# A minibinder for Endonuclease III

Target, Endonuclease III from Bacillales: MDKYRLIELLNNCTELFHKTNSLYQETVNNPKNPSPIVSVYLSEIYTLSEKAKLFLAMNEELAHYEITSLFNFWNDVYFELKEVIGQRDRNTSWLYSKFENYKRQHEIVERMLKDQIQQLN

Starting binder: MSREARALERFRNILSDALAFVRRGGRSPEEARAHGRRIKRIFEEDGEYNDEPQRLLDEFLRLVSQ

Predicted complex (target, then binder):
Amino acid sequence: MDKYRLIELLNNCTELFHKTNSLYQETVNNPKNPSPIVSVYLSEIYTLSEKAKLFLAMNEELAHYEITSLFNFWNDVYFELKEVIGQRDRNTSWLYSKFENYKRQHEIVERMLKDQIQQLN
Amino acid sequence: MSREARALERFRNILSDALAFVRRGGRSPEEARAHGRRIKRIFEEDGEYNDEPQRLLDEFLRLVSQ
Repeated sequence: MDKYRLIELLNNCTELFHKTNSLYQETVNNPKNPSPIVSVYLSEIYTLSEKAKLFLAMNEELAHYEITSLFNFWNDVYFELKEVIGQRDRNTSWLYSKFENYKRQHEIVERMLKDQIQQLN
Repeated sequence: MSREARALERFRNILSDALAFVRRGGRSPEEARAHGRRIKRIFEEDGEYNDEPQRLLDEFLRLVSQ
């Protein structure tokens, strides 16, 4: 397994997490009057998610069900972010729950990838 | 798509990929079963676990044991 490709996968997942977390924090701090700029951030994290998913699809030897779970939990966060930002859901408890699931899964994937990279040193 | 339908699709995708990974020899059946039970607990905490996810999990656990 190529160490460089594992590092790139980890970097893609980490960038997605940091940007998603940033948008999440902005959204929960002002769920009733989101800044217009949050739509730009929503598009940014969608692009980052597609980049991470495409990288994995092009590097199938890196596939692992923990990473698939990560993307599935992220999809739920993205959906709930759209519901709150689009003012279709004024209650942020669904968004909170989905983000906690995603955060926990990110920590699992992060540890797994770091351990795999270390084993190749 | 409703939240319930989204949850079921998510649950199915997670279990399907775990089964495929075990069949490729990538992880032990025991580890995959533990993953499936962890995912069940997450869905229970969200109030998304019911008869349909239960059927999928039962089938997953049976197939992983083959």

All structures and outcomes here are predictions from a structural model, plausible but unverified by experiment.

## Helix 1 and the surface around target N72

Q: Does D17Q/F21Y compromise binding relative to the starting design?

A: No, it is a large predicted improvement, and this candidate becomes the template, the design that receives further substitutions. In binder helix 1, Q17 still rests against target T68 but moves its hydrogen bond from T68 to N72. Y21 covers target A63, H64 and Y65, as F21 did. A longer, neutral amide may suit this acidic face better than aspartate, though either substitution could be responsible.

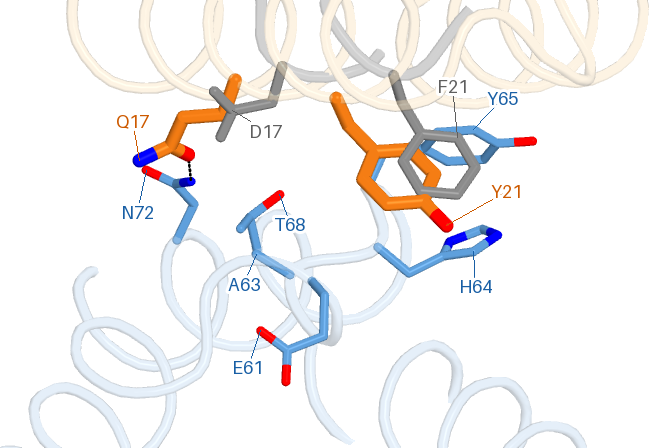
D17Q/F21Y near target A63, H64, Y65, T68 and N72, with old side chains gray, new ones orange and target residues blue. The close-ups each come from a single predicted structure, whose polar contacts are dashed; a bond that most other predictions lack is treated as absent in the text.

Q: Would you expect R10D/R24Y/E45Q to help this binder engage the target?

A: No, it should hinder engagement severely, and the model finds no reliable placement. In the template, binder R10 lies against target N72 and F73 and forms a salt bridge with D76, while binder R24 and E45 only graze the target. An aspartate facing D76 would plausibly be repelled.

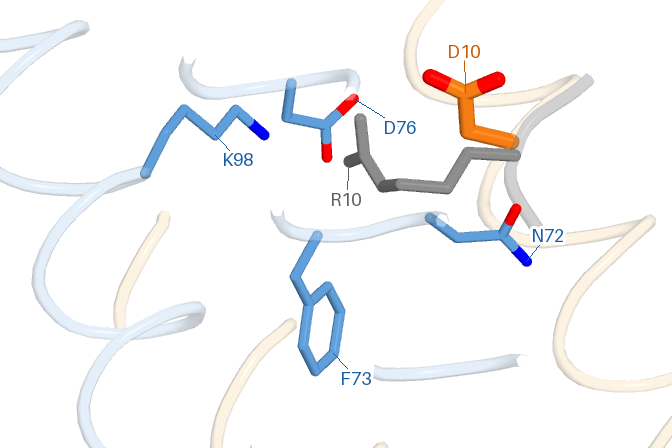
R10D near target N72, F73, D76 and K98.

Q: In the computational model, does N13D tighten or loosen the complex?

A: It loosens the complex greatly. Binder N13 only brushes target N72, whereas D13 hydrogen-bonds to it, and binder Q17 loses its own bond to N72. The new carboxylate may compete with a useful contact while adding negative charge near an acidic surface.

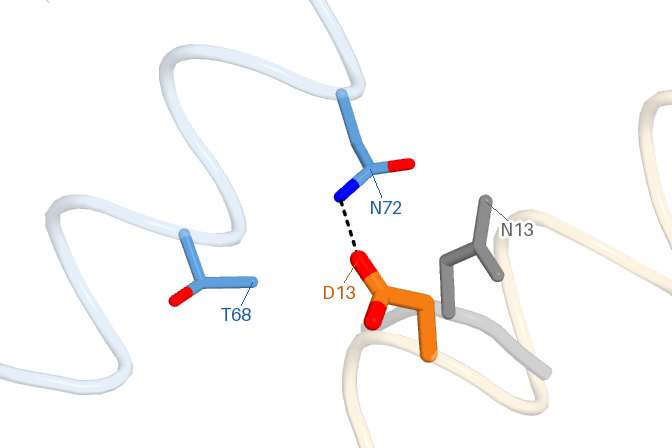
N13D beside target T68 and N72.

Q: Does R10S/Y21F make this binder stickier to the target?

A: No, it is predicted to be much less sticky. Binder S10 gives up the salt bridge and scarcely reaches target N72 and D76, so serine may leave this site underfilled. Binder F21 keeps the same neighbors as Y21, although the missing hydroxyl could also matter.

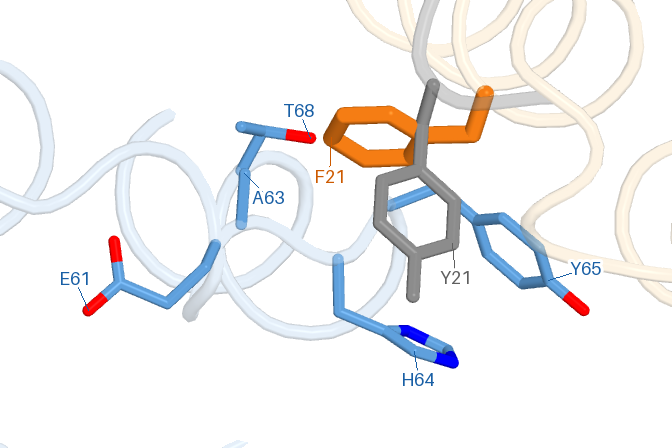
Y21F against target A63, H64 and Y65.

Q: Does R10E/Q17Y/A32M compromise binding relative to the template?

A: Yes, predicted binding suffers badly, with no convincing complex. Binder position 10 again offers an acid to target D76, and Y17 removes the amide that bonds to target N72. M32 adds bulk where alanine just grazes target Y65. Repulsion and crowding are both possible causes.

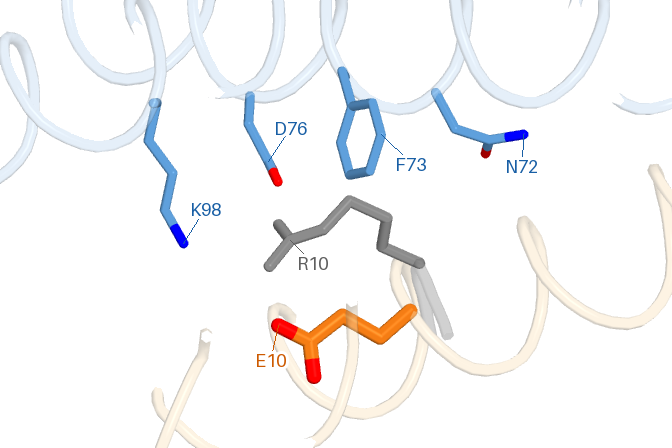
R10E overlaid on the template's pose, near target N72, F73, D76 and K98.

## Contacts along helices 1 and 2

Q: Would you expect R6N/R38K to help the binder engage?

A: No, it should be a major hindrance, leaving the binder's placement uncertain. In the template, binder R6 leans on target F79, while R38 in helix 2 pairs with target E66 and hydrogen-bonds to Q105. Lysine keeps the charge but lacks arginine's broad hydrogen-bonding group, and asparagine may fall short of F79.

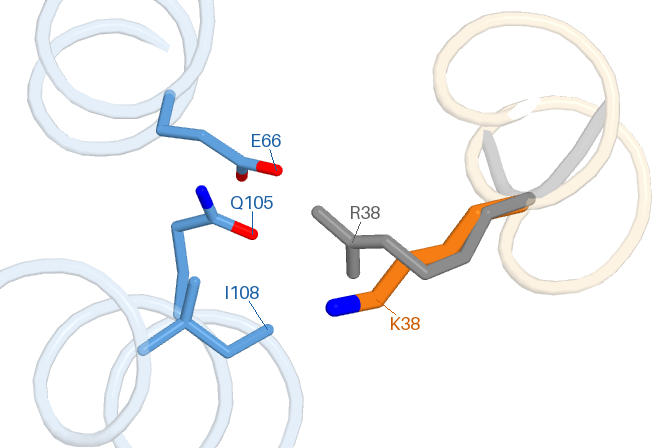
R38K overlaid on the template's pose, near target E66, Q105 and I108.

Q: Does Y21F/I42N tighten or loosen the modelled complex?

A: It loosens it sharply, and no dependable pose emerges. Binder I42 in helix 2 normally sits against target F73 and N101, and a polar asparagine is probably a poor partner for the F73 ring. The binder also loses its Y21 hydroxyl, so the blame cannot be divided.

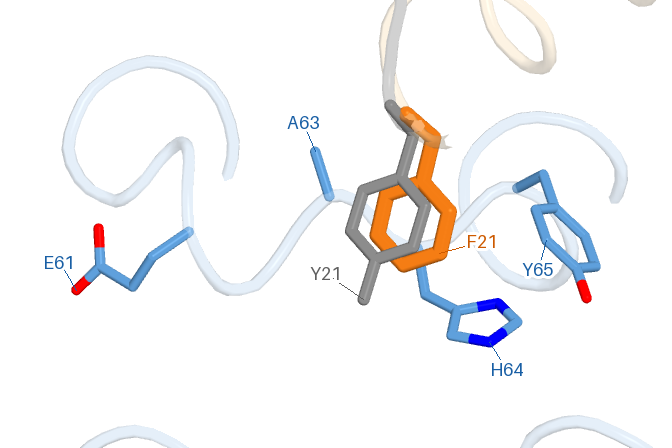
Y21F overlaid on the template's pose, beside target A63, H64 and Y65.

Q: Does R10T make the binder stickier?

A: Yes, stickier by prediction, and this candidate becomes the template. Binder T10 fits against target N72 and D76, replacing the salt bridge to D76 with a hydrogen bond. It also removes a positive charge close to target K98, which may relieve repulsion. Its methyl group may supply packing that serine lacks.

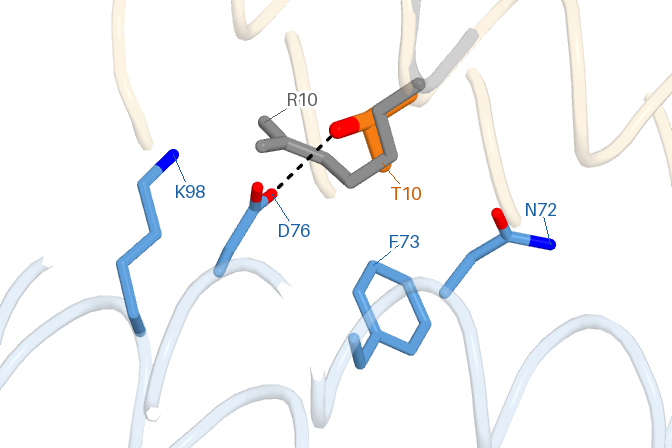
R10T near target N72, F73, D76 and K98.

Q: Does E45D compromise binding relative to the template?

A: No, predicted binding roughly matches, and the template keeps E45. This helix 2 glutamate only skims target R104, and the shorter aspartate makes no lasting contact. There seems to be little to lose here.

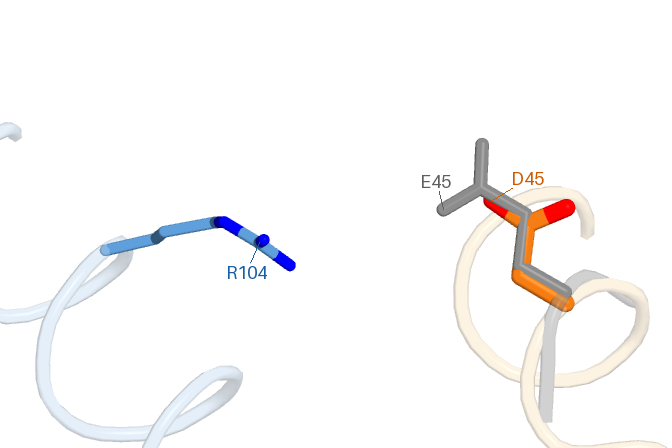
E45D near target R104.

## Around target Y65 and the interface edges

Q: Would you expect R27G/H35F/P53L to help the binder engage?

A: Yes, it should help, and all three substitutions enter the template. In helix 2, F35 gives up histidine's hydrogen bonds to target E66 and S69 and lies against Y65, E66 and S69. In the binder's loop, G27 drops arginine's contacts with target H64 and Y65, while position 53 in helix 3 has no stable target contact before or after. The phenyl ring may fit better, or glycine and leucine may favor the binder's own fold.

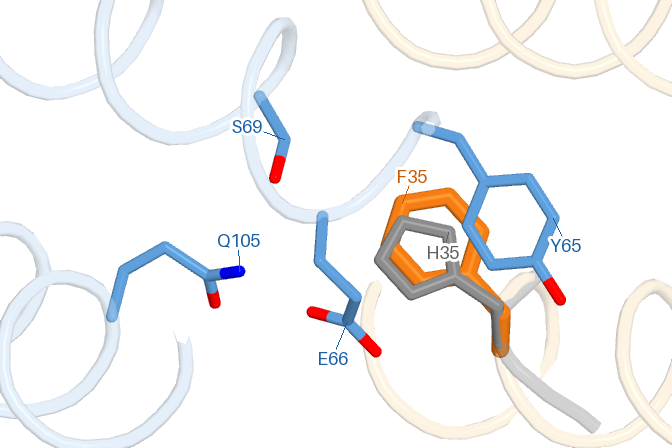
H35F near target Y65, E66, S69 and Q105.

Q: In the model, does E31K/D46N tighten or loosen the complex?

A: It loosens the complex, and the binder docks differently. In the template, E31 brushes target Y65 and D46 hydrogen-bonds to target N101. Now K31 meets target A57 and N46 bonds to target S43. Both substitutions make helix 2 more positive, which may alter the surface it prefers.

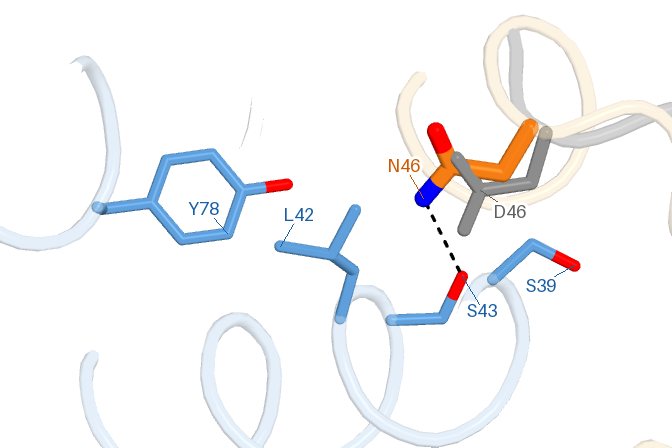
D46N near target S39, L42, S43 and Y78, with the old binder overlaid on the new pose.

Q: Does R3A/E31D/F35Y make the binder stickier?

A: No, it is expected to be far less sticky. The pose shifts, and none of the new side chains holds a target contact. Alanine removes binder R3's salt bridges to target E80 and D89 and its packing against W94, a plausible cost. The hydroxyl on binder Y35 could also disturb the fit beside target Y65.

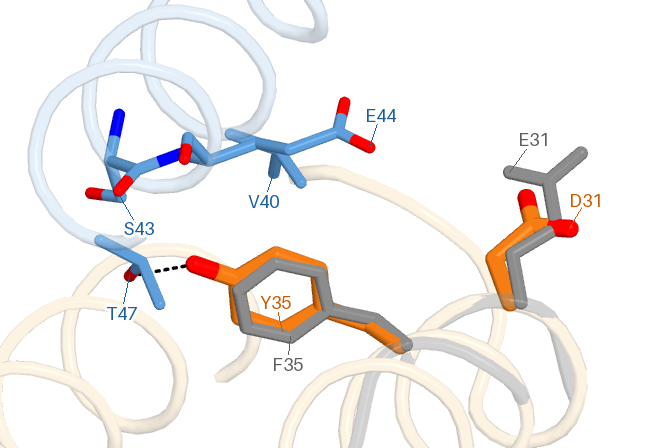
E31D/F35Y near target V40, S43, E44 and T47, with the old binder overlaid on the new pose.

Q: Does F35V/R38A compromise binding relative to the template?

A: Yes, the predicted loss is large, and the binder has no clear placement. Both substitutions shrink helix 2 side chains around target E66, removing the ring against target Y65 and the arginine linking E66 and Q105. This patch is probably left with too little support.

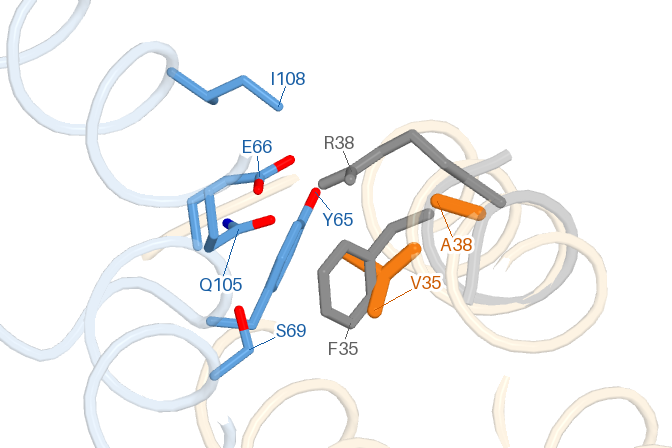
F35V/R38A overlaid on the template's pose, near target Y65, E66, S69 and Q105.

Q: Would you expect Y21H/D46N to help the binder engage?

A: No, modelled engagement seems unaffected, and the template stays. Binder H21 preserves ring packing against target A63, H64 and Y65 and adds a hydrogen bond to the A63 backbone. Binder N46 retains the bond to target N101. This tolerance suggests that the earlier change of pose with E31K/D46N depends on E31K.

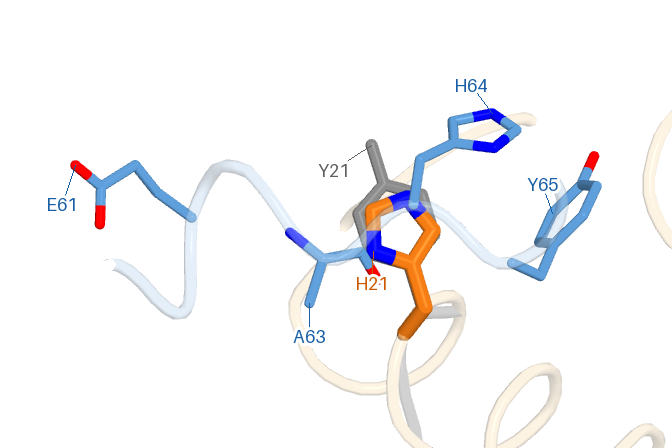
Y21H beside target E61, A63, H64 and Y65.

## The surface around target E66 and F73

Q: Does R6D/R38Y/F43Y tighten or loosen the computed complex?

A: It loosens it drastically, leaving no trustworthy pose. In this template, binder R6 pairs with target D76, bonds to the N75 backbone and rests on F79, so aspartate may turn attraction into repulsion. Binder Y38 cannot form the salt bridge to target E66, and Y43 adds a hydroxyl where phenylalanine just reaches target F73.

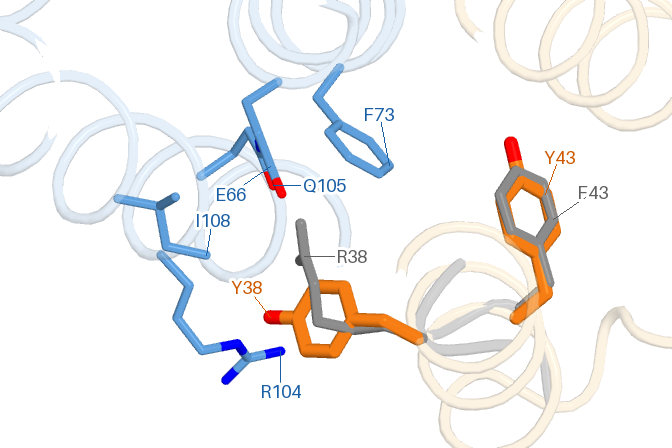
R38Y/F43Y overlaid on the template's pose, near target E66, F73 and Q105.

Q: Does I42V make the binder stickier?

A: No, it is about equally sticky in the model, and the template keeps I42. Valine is one carbon smaller but still meets target F73 and N101. A branched, nonpolar side chain of either size appears sufficient.

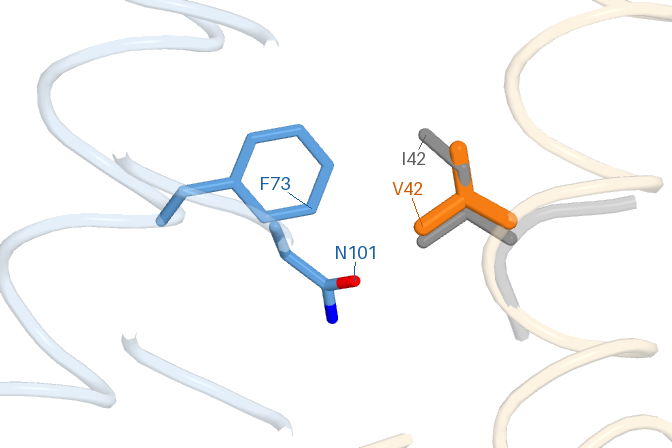
I42V against target F73 and N101.

Q: Does F35I compromise binding relative to the template?

A: Yes, predicted binding is weaker. Binder I35 still touches target Y65 and E66 but loses S69. Because this substitution stands alone, it suggests that hydrophobicity is not enough and that the ring's breadth matters.

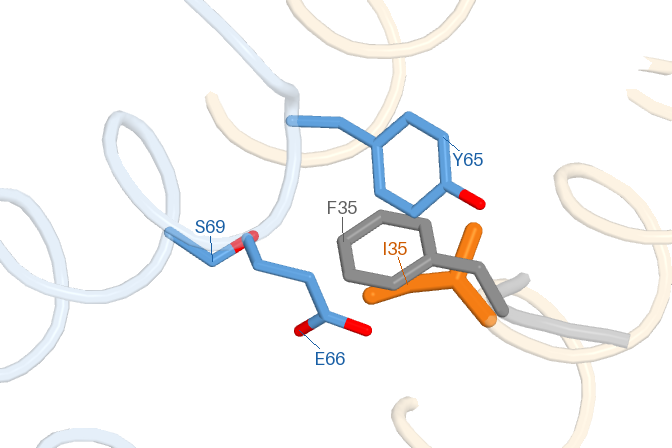
F35I beside target Y65, E66 and S69.

Q: Would you expect T10Y/F35V/R38N to help the binder engage?

A: No, it should hinder engagement greatly, and the model cannot settle on a pose. Tyrosine may crowd the space that binder T10 fills beside target N72 and D76. Meanwhile, V35 removes the ring against target Y65, and N38 removes the charge paired with target E66. Any of these could contribute.

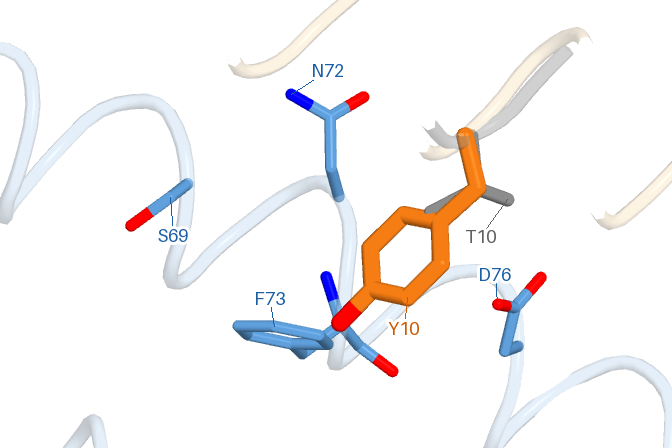
T10Y overlaid on the template's pose, near target S69, N72, F73 and D76.

## The whole interface

The best design carries R10T/D17Q/F21Y/R27G/H35F/P53L. It is predicted to bind far better than the starting design, with a confidently modelled interface.

Final binder: MSREARALETFRNILSQALAYVRRGGGSPEEARAFGRRIKRIFEEDGEYNDELQRLLDEFLRLVSQ

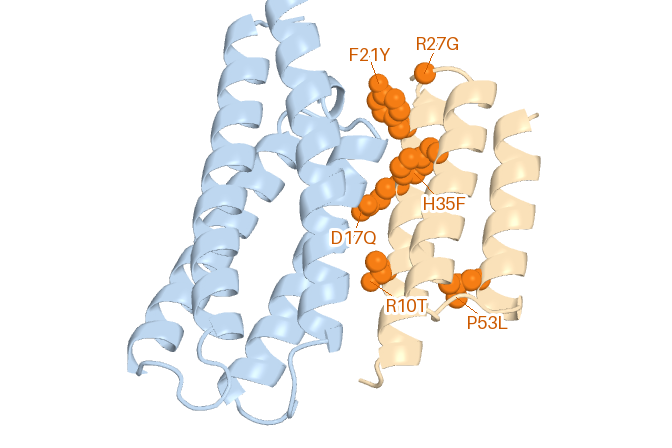
The final complex, with the target pale blue, the binder pale orange and side chains that differ from the start as orange spheres.

Along binder helix 1, the predictions favor arginines at 3 and 6, facing target E80, D89 and D76. They favor threonine at 10, bonded to target D76, and designs with glutamine at 17, bonded to target N72. Binder I14 and A18 supply nonpolar packing, and a ring at 21, tyrosine or possibly histidine, covers target A63, H64 and Y65.

Along helix 2, they favor phenylalanine at 35 against target Y65, E66 and S69, and arginine at 38 reaching target E66 and Q105. Binder I39 and either isoleucine or valine at 42 cover target F73, while aspartate or asparagine at 46 bonds to target N101.

The predictions argue directly against aspartate at binder position 13 and isoleucine at 35. On evidence from combined substitutions only, they also discourage acids at 6 or 10, serine or tyrosine at 10, asparagine at 42, and giving up the binder's R3, R6 or R38.